Interviewer: The target is a TNase-like domain-containing protein from Gammaproteobacteria.

Target sequence: MFKTHPLNTLFLSLIVSTKACFGEESLPVFARVVSVYDGDTFRVDIESWPRFLGKDLPIRVKGVDTPEMKGKCLLERKKAREAKEYTTYFLKSSKTVTLSNLERGKFFRVLADVEVAGRNLSRELIERELGVPY

Starting minibinder: SDYEEAYAKLMEKLKKMNGSPQVLKIIEEMLEAKLEDAPDEAAAEKIIKEFIKELEEEEKEKKEEKKD

Predicted structure:
């Protein structure tokens, strides 16, 4: 049984009838990787953005939490290094990466879904046991 | 105020530069976060004017590339 709300009916109609429109509303942002901090955090340049906002921009990968590089135990630090190495490998497989579903994070970080060649970074990390769903 | 006029000018330039409403929203939120770090309104206004100057330089760079 669906609950119908007058204010939410427009959102439901938009979702159902937005085959063409959602593509424009959620257009991907293309970025060039500058550096990788750890398994779920890296920095990019977004040329399509104003330079003062898009240069050396920290990106946090949505949907995954990787071990901390400064963890208290040796095993955690080893897994963190492995996650960082994989993320570096993943991101360098193309000159540019695709960012979508952008949200503002703490300070000047941007949270994003990260894809290269149709592959999602958070999913790859979780499948390889280099991070956990978040 | 001079701050409000400068902010409106910056936002107008950003809107012309980027056509995606979702990207503009993120850009606006990031800009506001940078301005919140300013110690007062005069400092924030100075930051905005510097951003406008940088955007005008980027506009000049893009016009030179377009001639190719």
């Amino acid at each position: 049984m669906f609950k119908t709300h007058p204010l939410n009916t427009l959102f439901l109609s938009l979702i159902v009838s937005t085959k063409a429109c959602f593509g424009e509303e959620s257009l991907p942002v293309f970025a060039r990787v500058v550096s990788v901090y750890d398994g779920d955090t890296f920095r990019v340049d977004i040329e399509s953005w104003p330079r003062f906002l898009g240069k050396d921009l920290p990106i946090r990968v949505k949907g995954v939490d990787t071990p901390e590089m400064k963890g208290k135990c040796l095993l955690e630090r080893k897994k963190a290094r492995e996650a960082k190495e994989y993320t570096t490998y993943f991101l360098k497989s193309s000159k540019t990466v695709t960012l979508s579903n952008l949200e503002r994070g703490k300070f000047f970080r941007v949270l994003a879904d990260v894809e290269v060649a149709g592959r999602n970074l958070s999913r790859e990390l979780i499948e390889r046991e280099l991070g956990v769903p978040y | 105020s001079d701050y409000e006029e400068a902010y409106a000018k910056l936002m107008e330039k950003l809107k012309k530069m980027n056509g995606s409403p979702q990207v503009l929203k993120i850009i606006e939120e990031m800009l506001e976060a940078k301005l919140e770090d300013a110690p007062d309104e005069a400092a924030a206004e100075k930051i905005i004017k510097e951003f406008i100057k940088e955007l005008e330089e980027e506009e000049k760079e893009k016009k030179e590339e377009k001639k190719d």

Designer: All structures and binding effects discussed here are computed predictions, not measurements.

Interviewer: How does the binder mutation Met30Pro compare with the starting design, our reference?

Designer: It probably underperforms by a wide margin. Met30, in the binder's second helix, rests against a hydrophobic patch formed by the target's Trp49, Leu53, Leu57 and Val110. With proline, no reliable bound arrangement emerges. Proline lacks methionine's reach and disrupts helical hydrogen bonding, and either could be responsible.

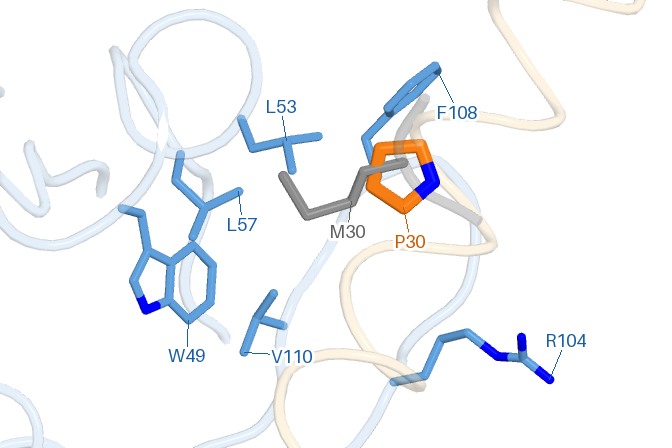
Met30Pro beside target Trp49, Leu53, Leu57, Arg104, Phe108 and Val110, with the old side chain gray, the new one orange and target residues blue. Throughout, dashed lines are the polar contacts of just the one model drawn; the text follows the consensus of the predictions, so the two can differ.

Interviewer: Is binding lower or higher after Phe51Met?

Designer: Neither; it is predicted to be essentially the same. In the third helix, either side chain lies against the target's Phe52, which the binder's Glu54 now also meets. An aromatic ring seems unnecessary for this hydrophobic contact. We keep Phe51.

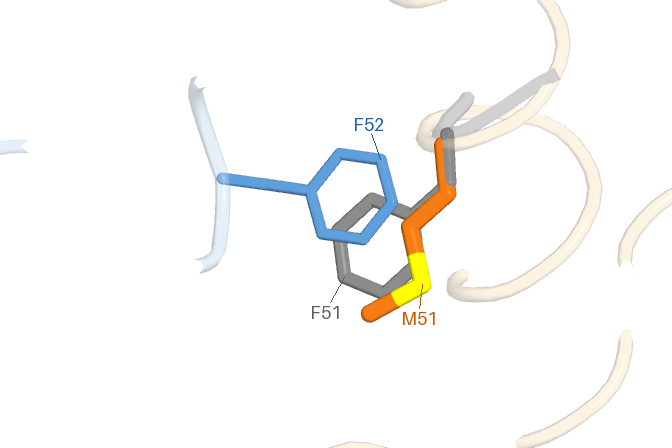
Phe51Met beside target Phe52.

Interviewer: If we swap in Glu54Leu, does the binder hold on any differently?

Designer: Not really, according to the prediction. Glu54, also in the third helix, only grazes the target's Phe52, while leucine settles against it. That looks like a good chemical match, but the added contact brings no evident benefit, so Glu54 stays.

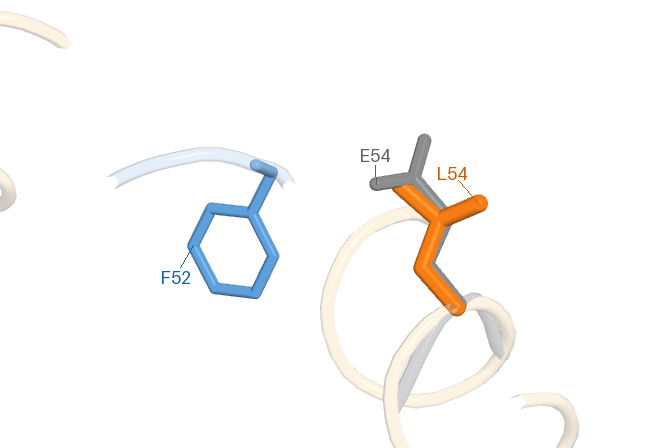
Glu54Leu beside target Phe52, with the old binder laid onto the new pose.

Interviewer: Evaluate Glu29Asn together with Glu61Asp.

Designer: This candidate probably underperforms the reference. Glu29, in the second helix, brushes the target's Arg104, and Glu61, in the third, forms a salt bridge with the target's Arg51. The mutant cannot be placed on the target with confidence. Removing one charge and shortening the reach of another might weaken attraction to these arginines, but we cannot tell which mutation matters. Both are dropped.

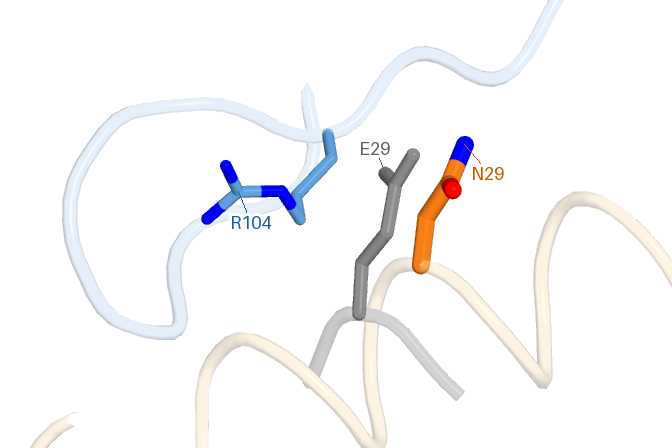
Glu29Asn, one of the paired mutations, beside target Arg104.

Interviewer: Does binding go up or down with Glu29Tyr alone?

Designer: Far down, in the prediction, and again the bound position is uncertain. Glutamate's light contact with the target's Arg104 hardly explains so large an effect. Both tyrosine and asparagine remove a negative charge near that arginine, so the charge may matter more than the contact suggests. Glu29 remains.

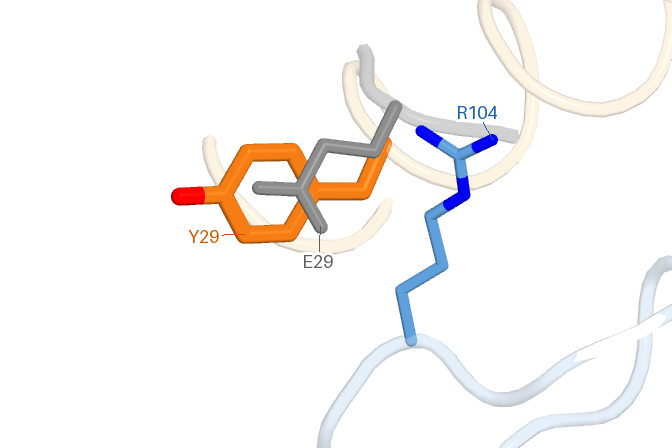
Glu29Tyr beside target Arg104.

Interviewer: Does Leu31Ile change the binder's hold?

Designer: Yes, it is predicted to hold on better. Leu31, in the second helix, only skims the target's helical residues Phe52 and Leu53. Isoleucine nestles against both, and the binder's Glu54 also meets Phe52. These isomers are similarly hydrophobic, so the gain plausibly comes from shape, with isoleucine branching closer to the backbone. This candidate becomes the reference.

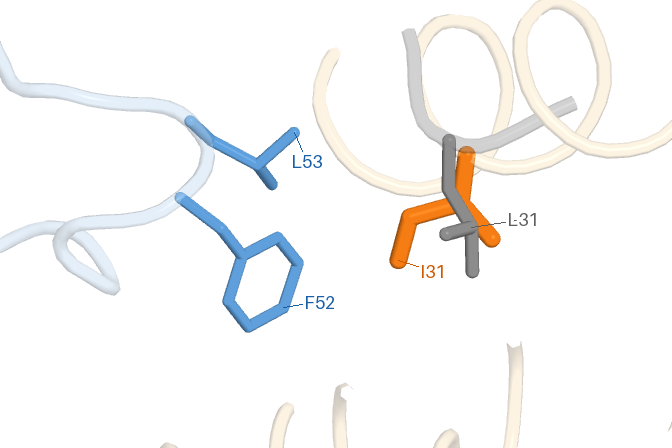
Leu31Ile beside target Phe52 and Leu53.

Interviewer: How does Gly19Tyr fare against that reference?

Designer: It probably outperforms it. Gly19, in the loop before the second helix, has no lasting contact with the target. Tyrosine lies against the target's Trp49 and Pro50 and hydrogen-bonds to the backbone of its Ser48, although the binder's Met17 loses touch with Pro50. A ring with a polar tip seems well suited to a loop offering both rings and exposed backbone. Tyr19 joins Ile31 in the reference.

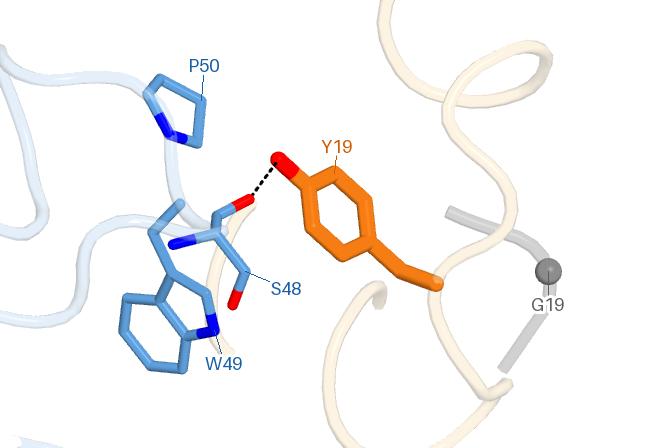
Gly19Tyr beside target Ser48, Trp49 and Pro50, with the old binder laid onto the new pose.

Interviewer: Is binding lower or higher with Gln22Lys plus Ala33Gly?

Designer: Predicted binding is about the same. Both sit in the second helix. Gln22 touches the target's Ser26, Asn101 and Leu102, hydrogen-bonding to Ser26 and the Leu102 backbone, whereas lysine merely brushes Ser26. Ala33 rests on the target's Phe108, while glycine only grazes it and Arg104. The binder's Ile26 also leaves the target's Trp49. These contacts may be dispensable, though paired mutations can mask each other. Neither is adopted.

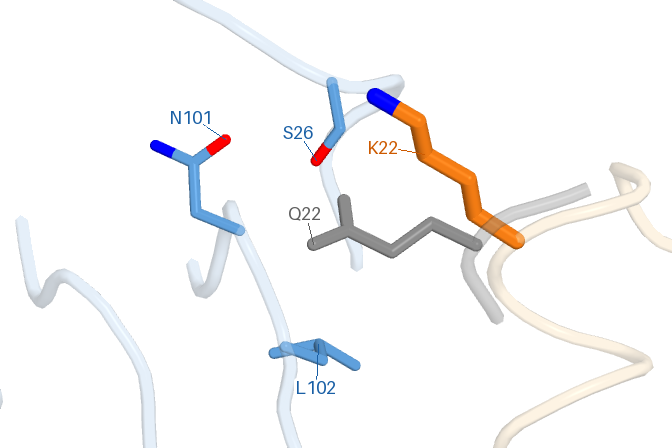
Gln22Lys, one of the paired mutations, beside target Ser26, Asn101 and Leu102.

Interviewer: Would swapping in Lys25Asn make the binder hold differently?

Designer: No, the modelled hold is much as before. Neither side chain at this second-helix position makes sustained contact with the target, which may be why shortening it and removing its charge matter so little. Lys25 stays.

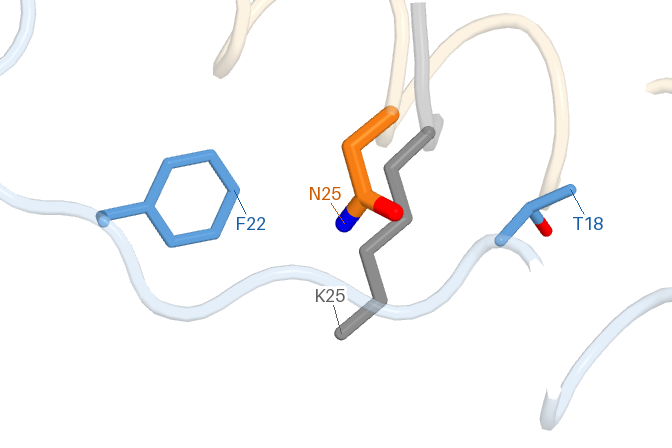
Lys25Asn, shown with target Thr18 and Phe22.

Interviewer: Evaluate Ser20Pro against the reference.

Designer: It probably underperforms. Ser20, in the loop next to Tyr19, barely reaches the target's Leu27, and proline makes fuller contact with it, so the contacts don't explain the decline. Perhaps proline constrains the loop awkwardly, or serine helps cap the start of the second helix. We keep serine.

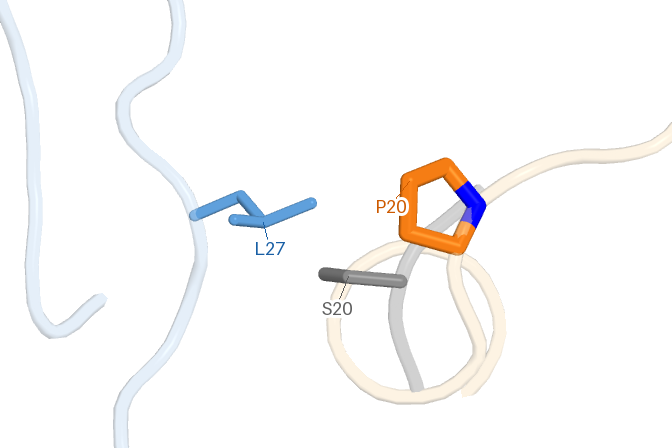
Ser20Pro beside target Leu27.

Interviewer: Is binding weaker or stronger after Gln22Phe?

Designer: Weaker, as modelled. Phenylalanine keeps contact with the target's Leu102 but gives up glutamine's hydrogen bonds and its contacts with Ser26 and Asn101. The binder's Ile26 again leaves the target's Trp49. The lysine-containing candidate has similar losses without a penalty, so the likelier problem is a bulky, nonpolar ring in fairly polar surroundings. Gln22 stays.

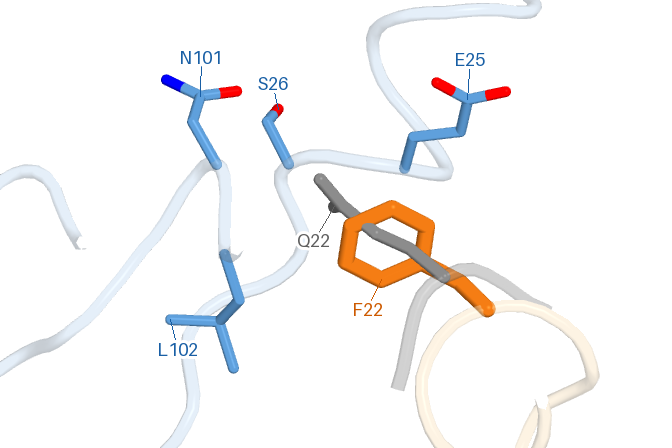
Gln22Phe beside target Glu25, Ser26, Asn101 and Leu102.

Interviewer: If we put in Glu58Met, does the hold change?

Designer: Yes, the binder is expected to lose some hold. Glu58, in the third helix, lies along the target's Arg51 and hydrogen-bonds to its backbone. Methionine rests on the target's Trp49 and Pro50 instead, and the binder's Tyr19 loses Pro50. The binder's Glu54 picks up contact with Arg51 and backbone hydrogen bonds to Arg51 and Phe52, apparently without compensating. Position 58 may need a polar tip, or methionine may disturb Tyr19. The mutation is dropped.

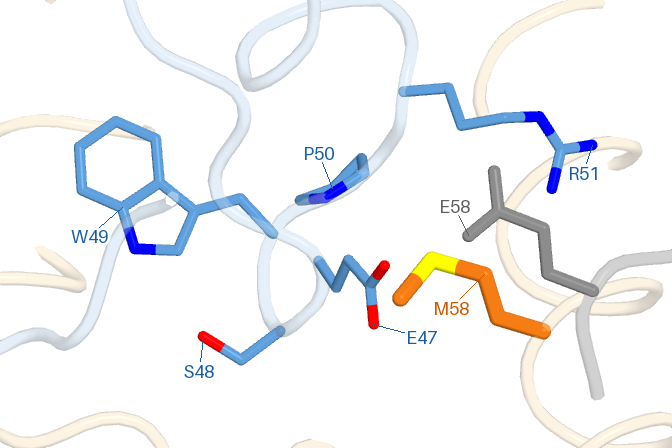
Glu58Met beside target Glu47, Ser48, Trp49, Pro50 and Arg51.

Interviewer: How does Glu32Leu compare with the reference?

Designer: It probably matches it. Neither glutamate nor leucine at this second-helix position engages the target consistently, so the added hydrophobic surface presumably has no partner. The reference is unchanged.

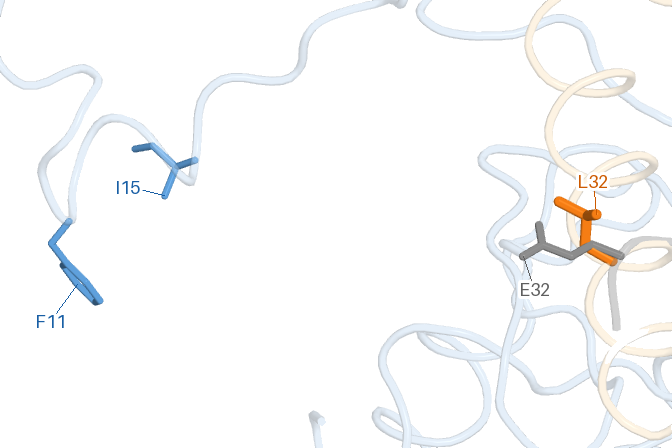
Glu32Leu, shown with target Phe11 and Ile15.

Interviewer: Is binding lower or higher after Ile27Met with Glu32Arg?

Designer: Higher, in the prediction. Met27, in the second helix, meets the target's Trp49 and Leu53, just as isoleucine does. Arg32, like glutamate, has no persistent partner. Meanwhile, the binder's Lys34 leaves the target's Leu53, and its Glu54 leaves Phe52. The contacts don't account for the gain. Flexible methionine might fit better, or the charge reversal might help indirectly, but neither is tested alone. Both enter the reference.

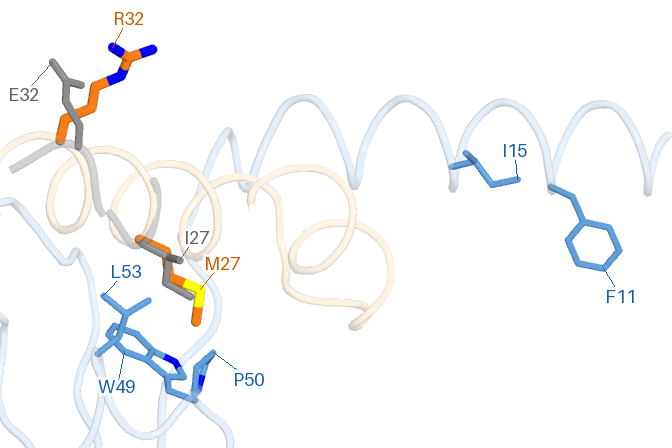
Ile27Met and Glu32Arg, shown with target Phe11, Ile15, Trp49, Pro50 and Leu53.

Interviewer: Does Gln22Lys by itself alter the binder's hold?

Designer: Not appreciably, as computed. In this reference, Gln22 only brushes the target's Glu25 and Ser26, and lysine similarly brushes Glu24 and Ser26. No salt bridge forms despite the nearby acids. The position seems peripheral here, accepting either flexible polar side chain. We retain glutamine.

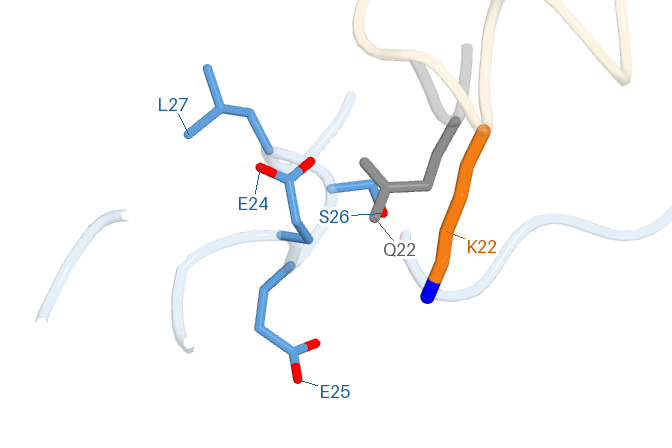
Gln22Lys beside target Glu24, Glu25, Ser26 and Leu27.

Interviewer: Evaluate Ala33Gly on its own.

Designer: It probably matches the reference. Ala33 now just grazes the target's Arg104, and glycine is similarly marginal beside Arg104 and Phe108. Elsewhere, the binder's Ser20 gains contact with the target's Leu27. Alanine's methyl group appears to contribute little, but removing it offers no advantage, so it stays.

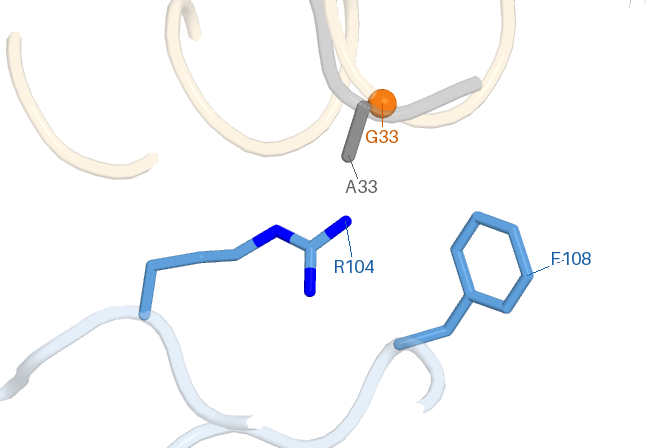
Ala33Gly beside target Arg104 and Phe108.

Interviewer: Is binding lower or higher after Glu58Arg?

Designer: Neither; the prediction is essentially unchanged. Glu58 touches the target's Pro50 and Arg51 and hydrogen-bonds to the Arg51 backbone. Arginine bonds to the backbone of the target's Glu47 and Ser48 instead. The binder's Glu61 loses its salt bridge to Arg51, while its Glu54 gains contact with Arg51 and Phe52 and a hydrogen bond to the Arg51 backbone. Set beside the methionine result, this suggests that hydrogen bonding at position 58 matters more than the sign of the charge. Glu58 stays.

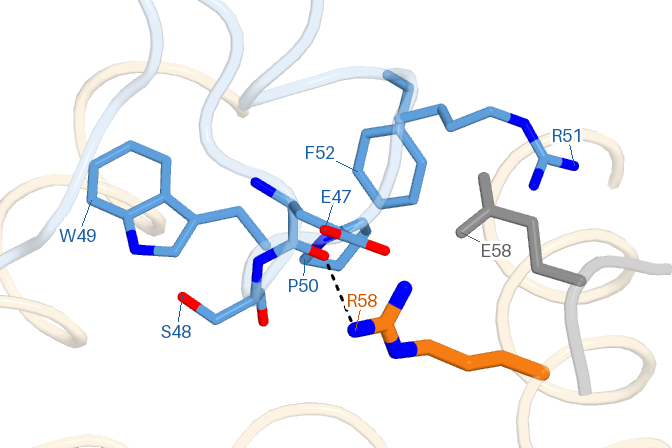
Glu58Arg beside target Glu47, Ser48, Trp49, Pro50, Arg51 and Phe52.

Interviewer: Which design comes out best overall?

Designer: The one carrying Gly19Tyr, Ile27Met, Leu31Ile and Glu32Arg. It is predicted to bind far better than the start, with a confidently modelled interface.

Final sequence: SDYEEAYAKLMEKLKKMNYSPQVLKIMEEMIRAKLEDAPDEAAAEKIIKEFIKELEEEEKEKKEEKKD

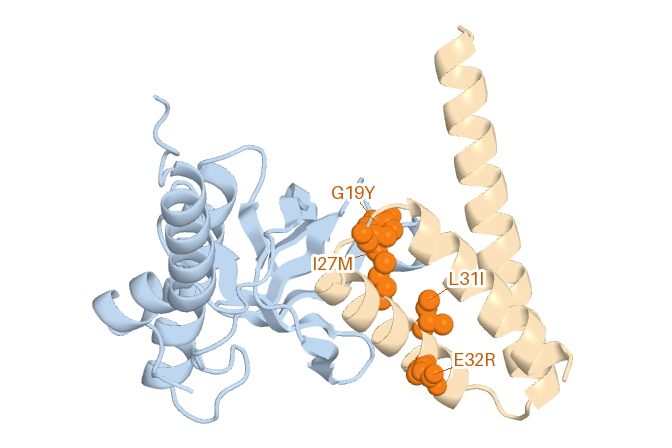
The whole final complex, with the target pale blue, the binder pale orange and side chains that differ from the start as orange spheres.

Interviewer: What does this target want from a binder?

Designer: The predictions favor a hydrophobic helical face against the target's Trp49, Phe52 and Leu53. The binder's Val23, Met27, Met30 and Ile31 supply it, with Met30 also reaching the target's Leu57, Phe108 and Val110. Isoleucine is preferred to leucine at position 31, and either phenylalanine or methionine serves at 51. The binder's Leu55 covers the target's Pro50, its Ile26 lies along Leu102 to Arg104, and its Lys34 rests on Phe108.

Around that core, they favor tyrosine at binder position 19, combining ring contacts with a backbone hydrogen bond, glutamate at 29 near the target's Arg104, and a long hydrogen-bonding side chain at 58. The binder's Glu61 pairs with the target's Arg51, although one candidate loses that bridge without a net penalty. Binder positions 25, 33 and 54 tolerate the replacements tried, and Arg32 is carried along with Met27 without separate evidence of benefit.

The predictions argue against proline at binder positions 20 and 30, phenylalanine at 22, tyrosine at 29, methionine at 58, and Asn29 combined with Asp61. Extra hydrophobic contact is not enough by itself: at position 54 it leaves predicted binding unchanged, and at 20 and 58 it accompanies a decline.